Interviewer: The target is large ribosomal subunit protein uL5 from Pseudomonas aeruginosa: MARLKEIYRKEIAPKLKEELQLANVMEVPRVTKITLNMGLGEAVGDKKIIENAVADLEKITGQKPVVTYARKSIAGFKIREGWPIGVKVTLRSDRMYEFLDRLLSISLPRVRDFRGLNAKSFDGRGNYSMGVKEQIIFPEIDYDKIDALRGLDITLTTTARTDDEGRALLRAFKFPFRN

The starting design is a 77-residue minibinder: GDDEFDDFSDEEMEKLGEEMLKLVRKKYGKELAEEAKKVFEEMKKAKSYKEVREKLGIDAFDFSRLLMIAVEVLEEQ

Computed backbone of the complex, before any changes:
């Protein structure tokens, strides 16, 4: 069992049940999945760049990512139907907790000028999003072997019903929030 | 570059931008929607994504995120 999964079950869930004054253990918020998304930006439509982004995400997560494609042409952003626009991978269960553990313990401390995570980056329904500007903060990425610096968006989907509950959940995991 | 999208009328482009703004605001909030609208307006004048990003003073990651958000909301229709 992943270390953080055990900690959630034995320590975090009981603490949250009491802290949030929940009557039912089924109401205790939990993280259900983590989605990593690497948008291609200026490299939209470039097959070689997408292959490199796929390789980067696979190294970071140990799981084969999915290429996302534009489903229709978008005139305002000069995007054509069928172009590769990003790379996405969704982590669940043990792999999710193992990634979360590495993110908090290893990767975030590597962020240049890290001042803490924004505690307000919730979507109104208890889900949290954060940006990583450079993939090199992940230990699986070798700076000397990448083709380019690329950022990614990390979304934690939770069963929390409100942003306050989601924030309490992530604080219990010891997310390094600013302030 | 490939300018086939330049045949859209000013009216068509304005309607697209207003719809994108509305959808981003509904799903992601006012601040992000306003940023996405700025990107959209500069895209109408620019020849490249890099030109837009540099003129607005946003980094490559922030531009990429705004682009993906705009695509997402416009594809959901």
């Amino acid at each position: 069992m992943a270390r953080l999964k055990e900690i959630y079950r034995k320590e975090i869930a009981p603490k949250l049940k009491e802290e949030l004054q929940l009557a039912n253990v089924m109401e205790v918020p939990r993280v259900t999945k983590i989605t990593l998304n690497m948008g291609l930006g200026e490299a939209v439509g470039d097959k070689k760049i997408i292959e490199n982004a796929v390789a980067d995400l696979e190294k970071i997560t140990g799981q084969k990512p999915v290429v996302t494609y534009a489903r229709k042409s978008i005139a305002g952003f000069k995007i054509r139907e069928g172009w590769p626009i990003g790379v996405k991978v969704t982590l669940r269960s043990d792999r999710m907790y193992e990634f979360l553990d590495r993110l908090l313990s290893i990767s975030l401390p590597r962020v240049r000028d890290f001042r803490g995570l924004n505690a307000k980056s919730f979507d109104g329904r208890g889900n949290y999003s954060m940006g990583v500007k450079e993939q090199i903060i992940f230990p699986e990425i070798d700076y000397d072997k990448i083709d380019a610096l690329r950022g990614l968006d990390i979304t934690l989907t939770t069963t929390a019903r409100t942003d306050d509950e989601g924030r309490a959940l992530l604080r219990a995991f010891k997310f390094p929030f600013r302030n | 570059g490939d300018d086939e999208f330049d045949d859209f009328s000013d009216e068509e482009m304005e309607k697209l931008g207003e719809e994108m703004l509305k959808l981003v605001r509904k799903k992601y909030g006012k601040e992000l929607a306003e940023e996405a609208k700025k990107v959209f307006e500069e895209m109408k004048k620019a020849k490249s994504y890099k030109e837009v990003r540099e003129k607005l003073g946003i980094d490559a990651f922030d531009f990429s995120r705004l682009l993906m958000i705009a695509v997402e909301v416009l594809e959901e229709q």

Where do they meet?

Designer: Binder helix 4 lies across the target's strands, with F61 near target K133 and D153. The other helices and an N-terminal loop surround the target loop running from A70 to R80, including its hydrophobic F77. Every structure and outcome here is computed, and none comes from an assay.

Interviewer: Is F5Y/V39Q/K50Q/V71D predicted to impair binding?

Designer: Yes, severely, and the model cannot place this mutant reliably. In the starting design, binder F5 rests against the target loop, V39 touches target F77, and V71 lies near target I79 and I85. Polar groups may suit these greasy surroundings poorly, but no single substitution can be blamed.

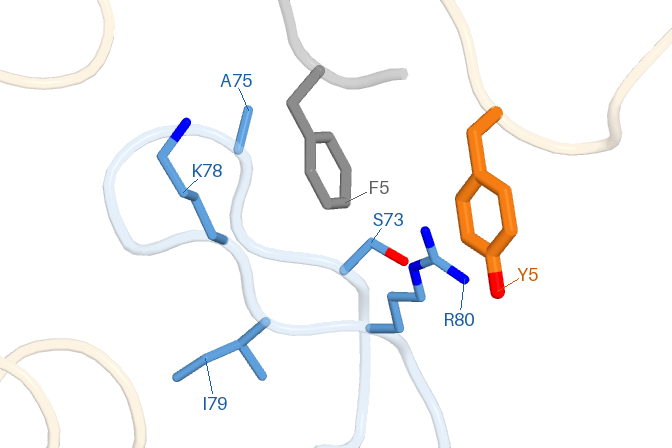
F5Y laid onto the earlier pose near target A75, K78, I79 and R80, with the old side chain gray, the new one orange and target residues blue. These views use one predicted model apiece and draw its polar contacts as dashes; a bond that most other predictions lack is treated as absent in the text.

Interviewer: Can F5P/L16N out-bind the parent, our best design so far, in the predictions?

Designer: Yes, it can, and it becomes the parent. Binder L16 only grazes target G76, whereas N16 hydrogen-bonds to the backbone of target S73 and A75. Proline gives up the contacts of F5, but binder F8 gains target S73, K78 and R80. An amide suits exposed backbone, though either substitution could be responsible.

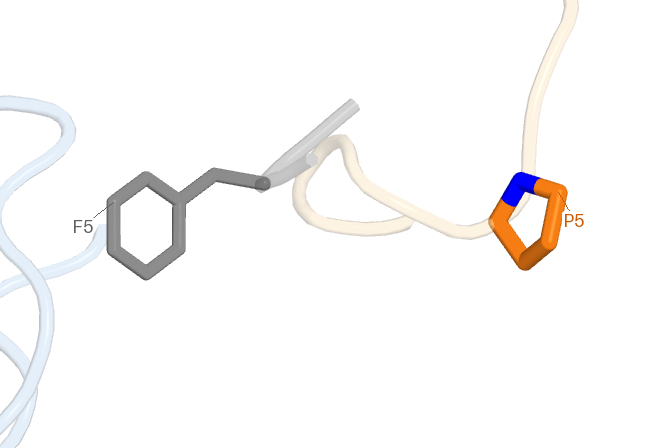
F5P, with the old binder laid onto the new pose and no target residue close enough to draw.

Interviewer: Is predicted binding better, worse or the same with M13V/Y49A?

Designer: Worse. Binder Y49 lies against target F77 and hydrogen-bonds to its backbone, and alanine does neither. V13 keeps target A75 but loses G76. Both side chains seem too short to do the same work.

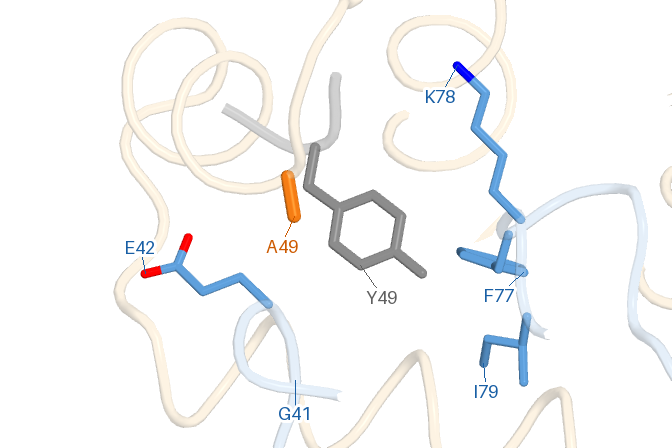
Y49A beside target E42 and F77.

Interviewer: Which way does A46I/Y49N move predicted binding?

Designer: Sharply downward. Binder position 46, in a loop, keeps its backbone hydrogen bond to target K78. N49 touches target E42 but loses F77, again suggesting that the tyrosine matters.

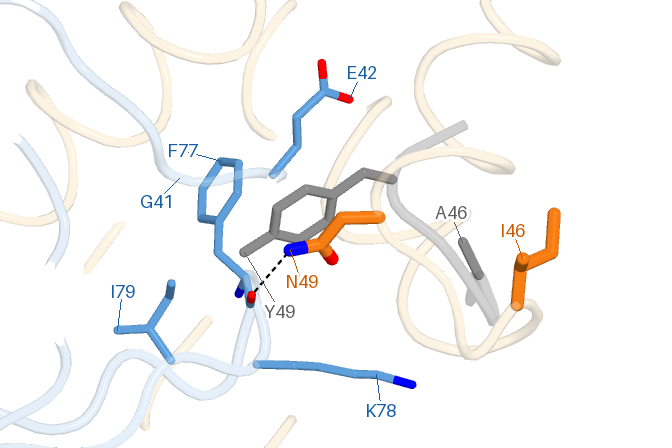
Y49N and A46I near target E42, F77 and K78.

Interviewer: Does A46L/F61V/S64A/E75D impair modelled binding?

Designer: Yes, badly. Binder F61 spreads over target G131 to K133, G151 and L152, while valine reaches only K133. A64 lacks the hydroxyl that bonds to target G39, and the shorter D75 loses the salt bridge to target R71. L46 also drops the bond to target K78, so the damage may be shared.

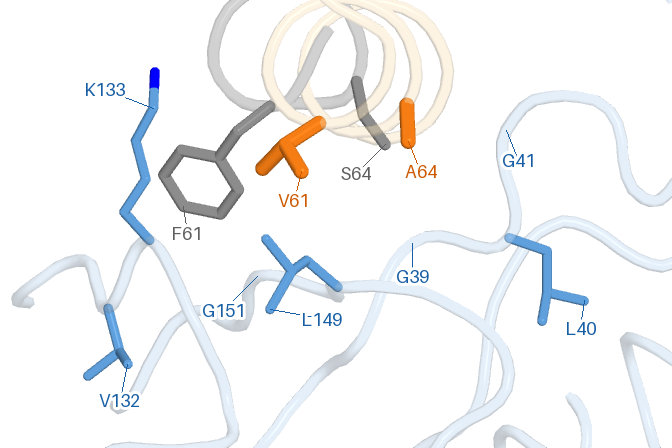
F61V and S64A near target G39, G41, K133 and G151.

Interviewer: Is F8Y/A70S expected to out-bind the parent?

Designer: No, it falls far short, and the pose shifts. Binder F8 nestles against target S73, A75 and K78 to R80, but tyrosine retains only S73. Binder S70 still touches target F77. Both substitutions add a hydroxyl to a nonpolar contact, which may be costly.

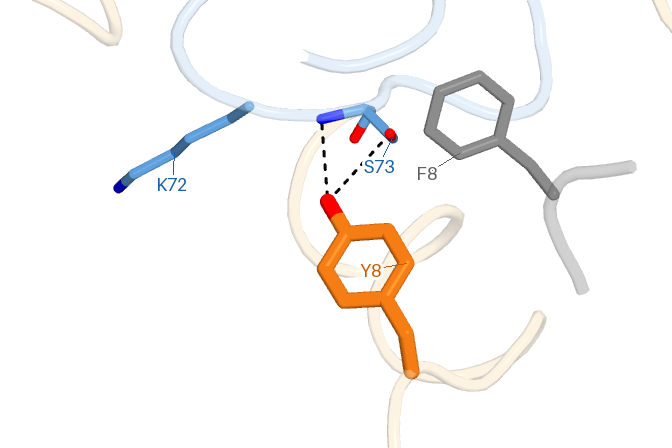
F8Y near target K72 and S73, with the old binder laid onto the new pose.

Interviewer: How does M43Q/F61H/M68L/A70G compare in predicted binding: better, worse or the same?

Designer: Much worse. Binder Q43 and H61 gain hydrogen bonds to target backbone, but Q43 loses methionine's snug fit against target G76 to K78. L68 loses target G39, and G70 hardly reaches target F77. The new polar bonds apparently cannot repay the lost nonpolar contact, and glycine may loosen helix 4.

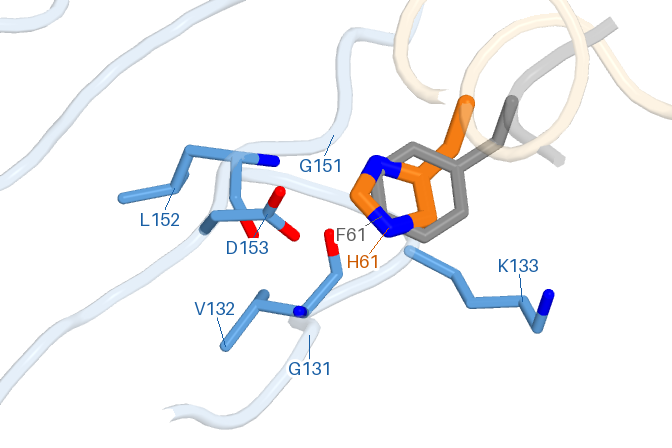
H61 in place of F61, among target G131 to K133 and G151 to D153.

Interviewer: What direction does modelled binding take with M13P/N16D/A46L/F63S?

Designer: Steeply downward. Binder D16 loses the bonds to target S73 and A75, plausibly because aspartate cannot donate hydrogen bonds as asparagine does. Proline may distort helix 1, and binder S63 trades a ring against target F77 and E42 for a hydrogen bond to E42.

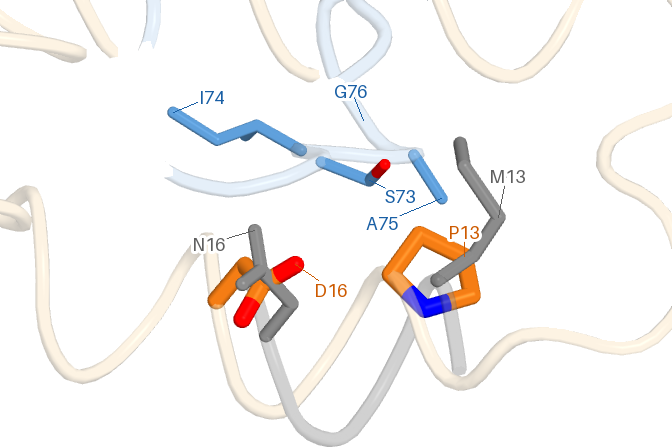
N16D and M13P beside target S73 to G76.

Interviewer: Should we expect L32M/F61Y to impair binding?

Designer: No, predicted binding improves, making this the parent. Binder Y61 keeps a ring against target K133, G151 and L152 and adds a hydrogen bond to D153, although binder R65 loses its salt bridge there. Position 32 has no lasting target contact either way, so tyrosine is the likelier contributor, without being tested alone.

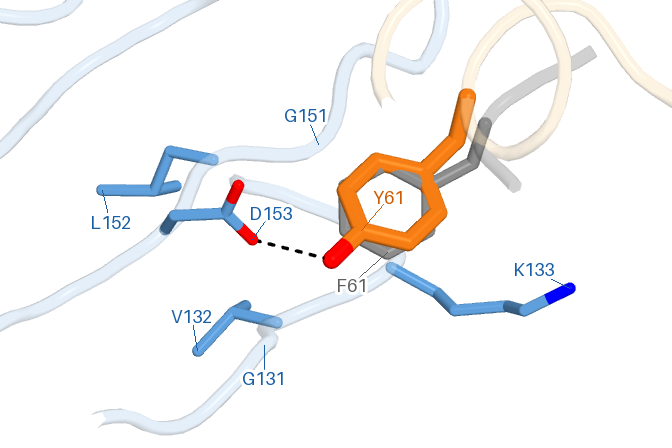
F61Y near target K133, G151, L152 and D153.

Interviewer: Can Y49V/Y61N beat the parent's predicted binding?

Designer: No, it trails by a long way. Binder V49 loses target F77, including the backbone bond. N61 bonds to the backbone of target K133 and G151 but gives up L152 and D153. Smaller residues seem unable to stand in for these rings.

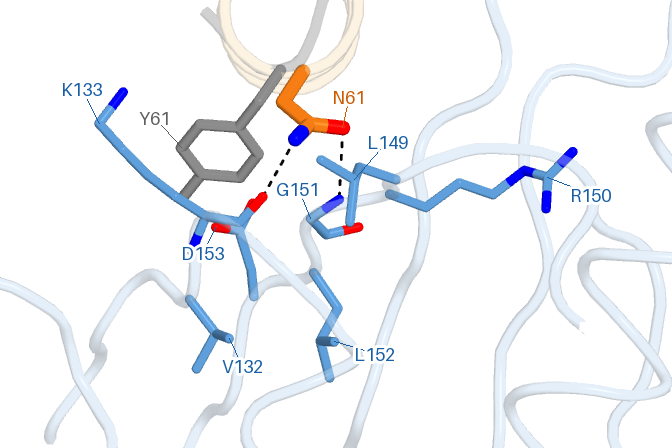
Y61N near target K133, G151 and D153.

Interviewer: Is A46S/R65K predicted to be better, worse or the same?

Designer: About the same, so the parent stays. Binder K65 forms a salt bridge with target D153, which R65 only brushes, yet no benefit shows. S46 keeps the bond to target K78, which uses the binder's backbone.

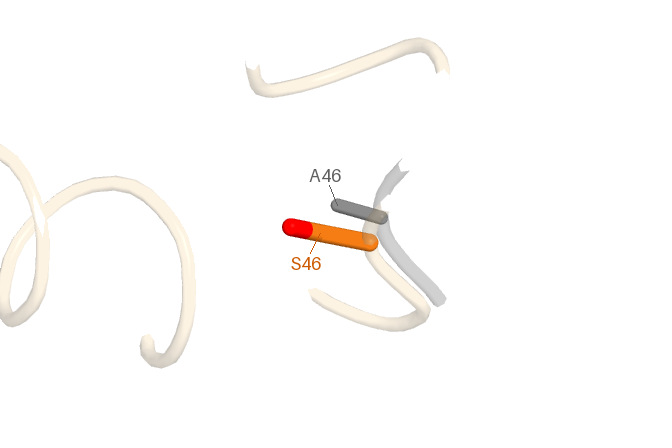
A46S, with no target residue near enough to draw.

Interviewer: Does predicted binding move up or down with D6E/A46S?

Designer: Neither, to any clear degree, and the parent is kept. Binder E6 gains a backbone hydrogen bond to target R80, but no salt bridge, while binder M13 loses target G76. Serine again appears tolerated at 46.

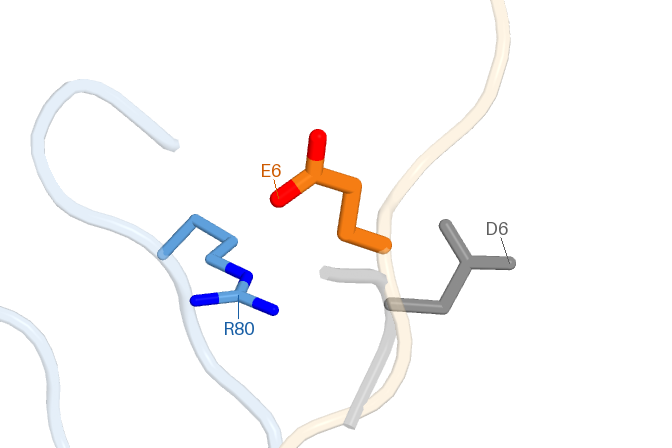
D6E beside target R80.

Interviewer: Does M43L/A46S/R65K/L74M impair binding in the model?

Designer: No, it improves binding and becomes the parent. Binder L43 concentrates on target F77, M74 keeps leucine's contacts with target K72 and I74, and K65 pairs with target D153. Binder N16 also gains a backbone bond at target G76. Since A46S/R65K ties by itself, M43L or L74M probably matters, perhaps in combination with it, but the contacts do not settle which.

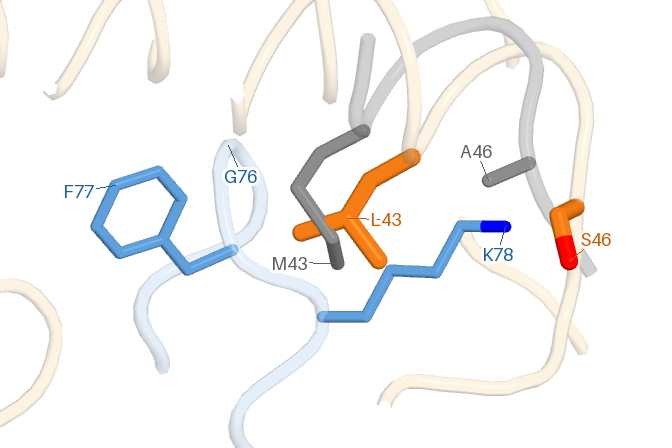
M43L and A46S near target G76, F77 and K78.

Interviewer: Could N16H/Y49N out-bind this parent, according to the prediction?

Designer: No, it falls short. Binder H16 still touches target A75 but loses the backbone bonds to A75 and G76. N49 keeps a bond to target F77 while losing V44 and the bond to K78. Being polar is apparently not enough without the matching shape and reach.

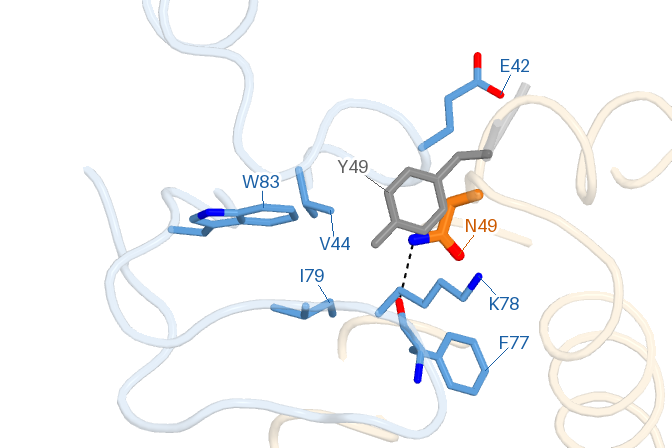
Y49N near target E42, V44, F77 and K78.

Interviewer: For K50G/Q77R, is computed binding better, worse or the same?

Designer: Worse. Binder G50 loses most of lysine's contact with target E42 and may weaken helix 3. At the binder's C-terminus, R77 brings a positive charge close to target K72, where repulsion is likely.

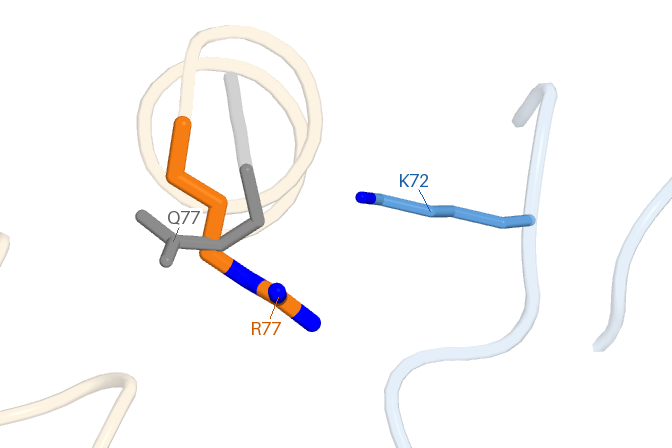
Q77R beside target K72.

Interviewer: In which direction does A60V/M68F shift predicted binding?

Designer: Downward. Binder position 60 remains marginal to the interface. F68 keeps target I85 but exchanges G39 for N37, and binder Y49, K50 and F63 each lose some contact. A rigid ring may fit this strand surface less well than flexible methionine.

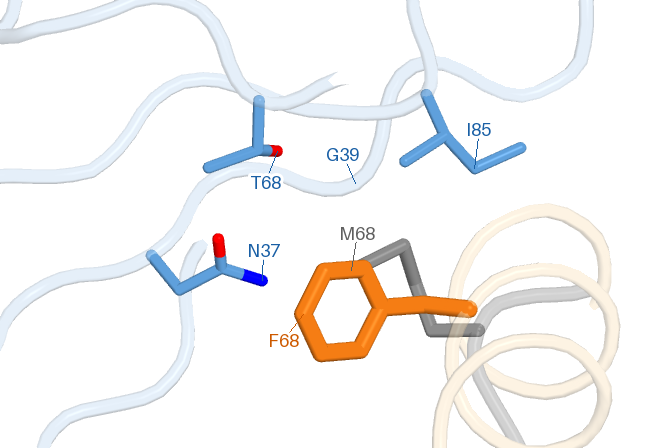
M68F near target N37, G39 and I85.

Interviewer: Is Y61E/M68L expected to impair binding?

Designer: Yes, binding is impaired. Binder E61 gains a salt bridge to target K133, but sheds much of the ring's contact and puts a negative charge beside target D153. L68 retains target G39 and I85, so the glutamate is the stronger suspect.

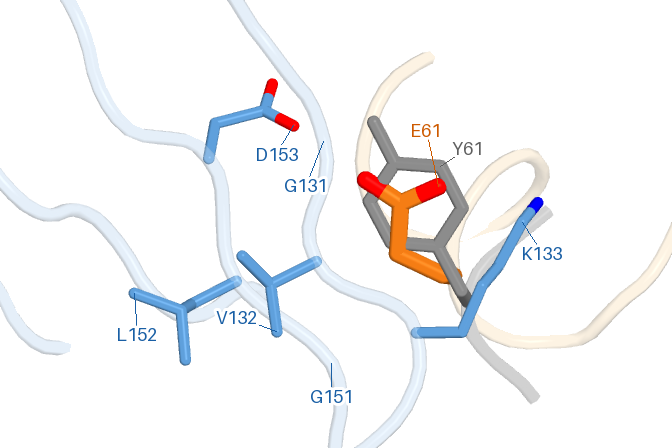
Y61E near target K133, G151 and D153.

Interviewer: Which design is best overall?

Designer: The one carrying F5P/L16N/L32M/M43L/A46S/F61Y/R65K/L74M. Its predicted binding is far better than the starting design's, and its interface is modelled with confidence.

Its sequence is: GDDEPDDFSDEEMEKNGEEMLKLVRKKYGKEMAEEAKKVFEELKKSKSYKEVREKLGIDAYDFSKLLMIAVEVMEEQ

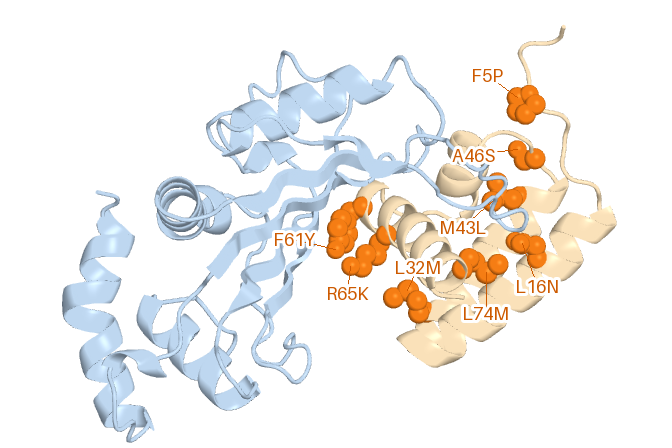
The final complex, with the target pale blue, the binder pale orange and side chains that differ from the start as orange spheres.

Interviewer: What does this target want from a binder?

Designer: The predictions favor a nonpolar cradle for target F77, built from binder M20, V39, L43, L67 and A70. They favor phenylalanine at binder 8 and asparagine at 16 along the same target loop, and tyrosine at 49 to span target E42, V44 and the loop backbone.

On the strands, they favor an aromatic residue at binder 61, probably tyrosine for its bond to target D153, with serine at 64 and methionine at 68. Opposite charges line the edges: binder R53 with target E42, D59 and D62 with target K133, K65 with target D153, and E75 with target R71. An extra salt bridge does not guarantee a gain, however.

The mutants that fare poorly shrink the rings at 49 or 61, make nonpolar contacts polar, put glycine or proline into helices, or set like charges beside target K72 or D153. Those are the changes to avoid, bearing in mind that substitutions always come in groups here, so each position's role is an inference.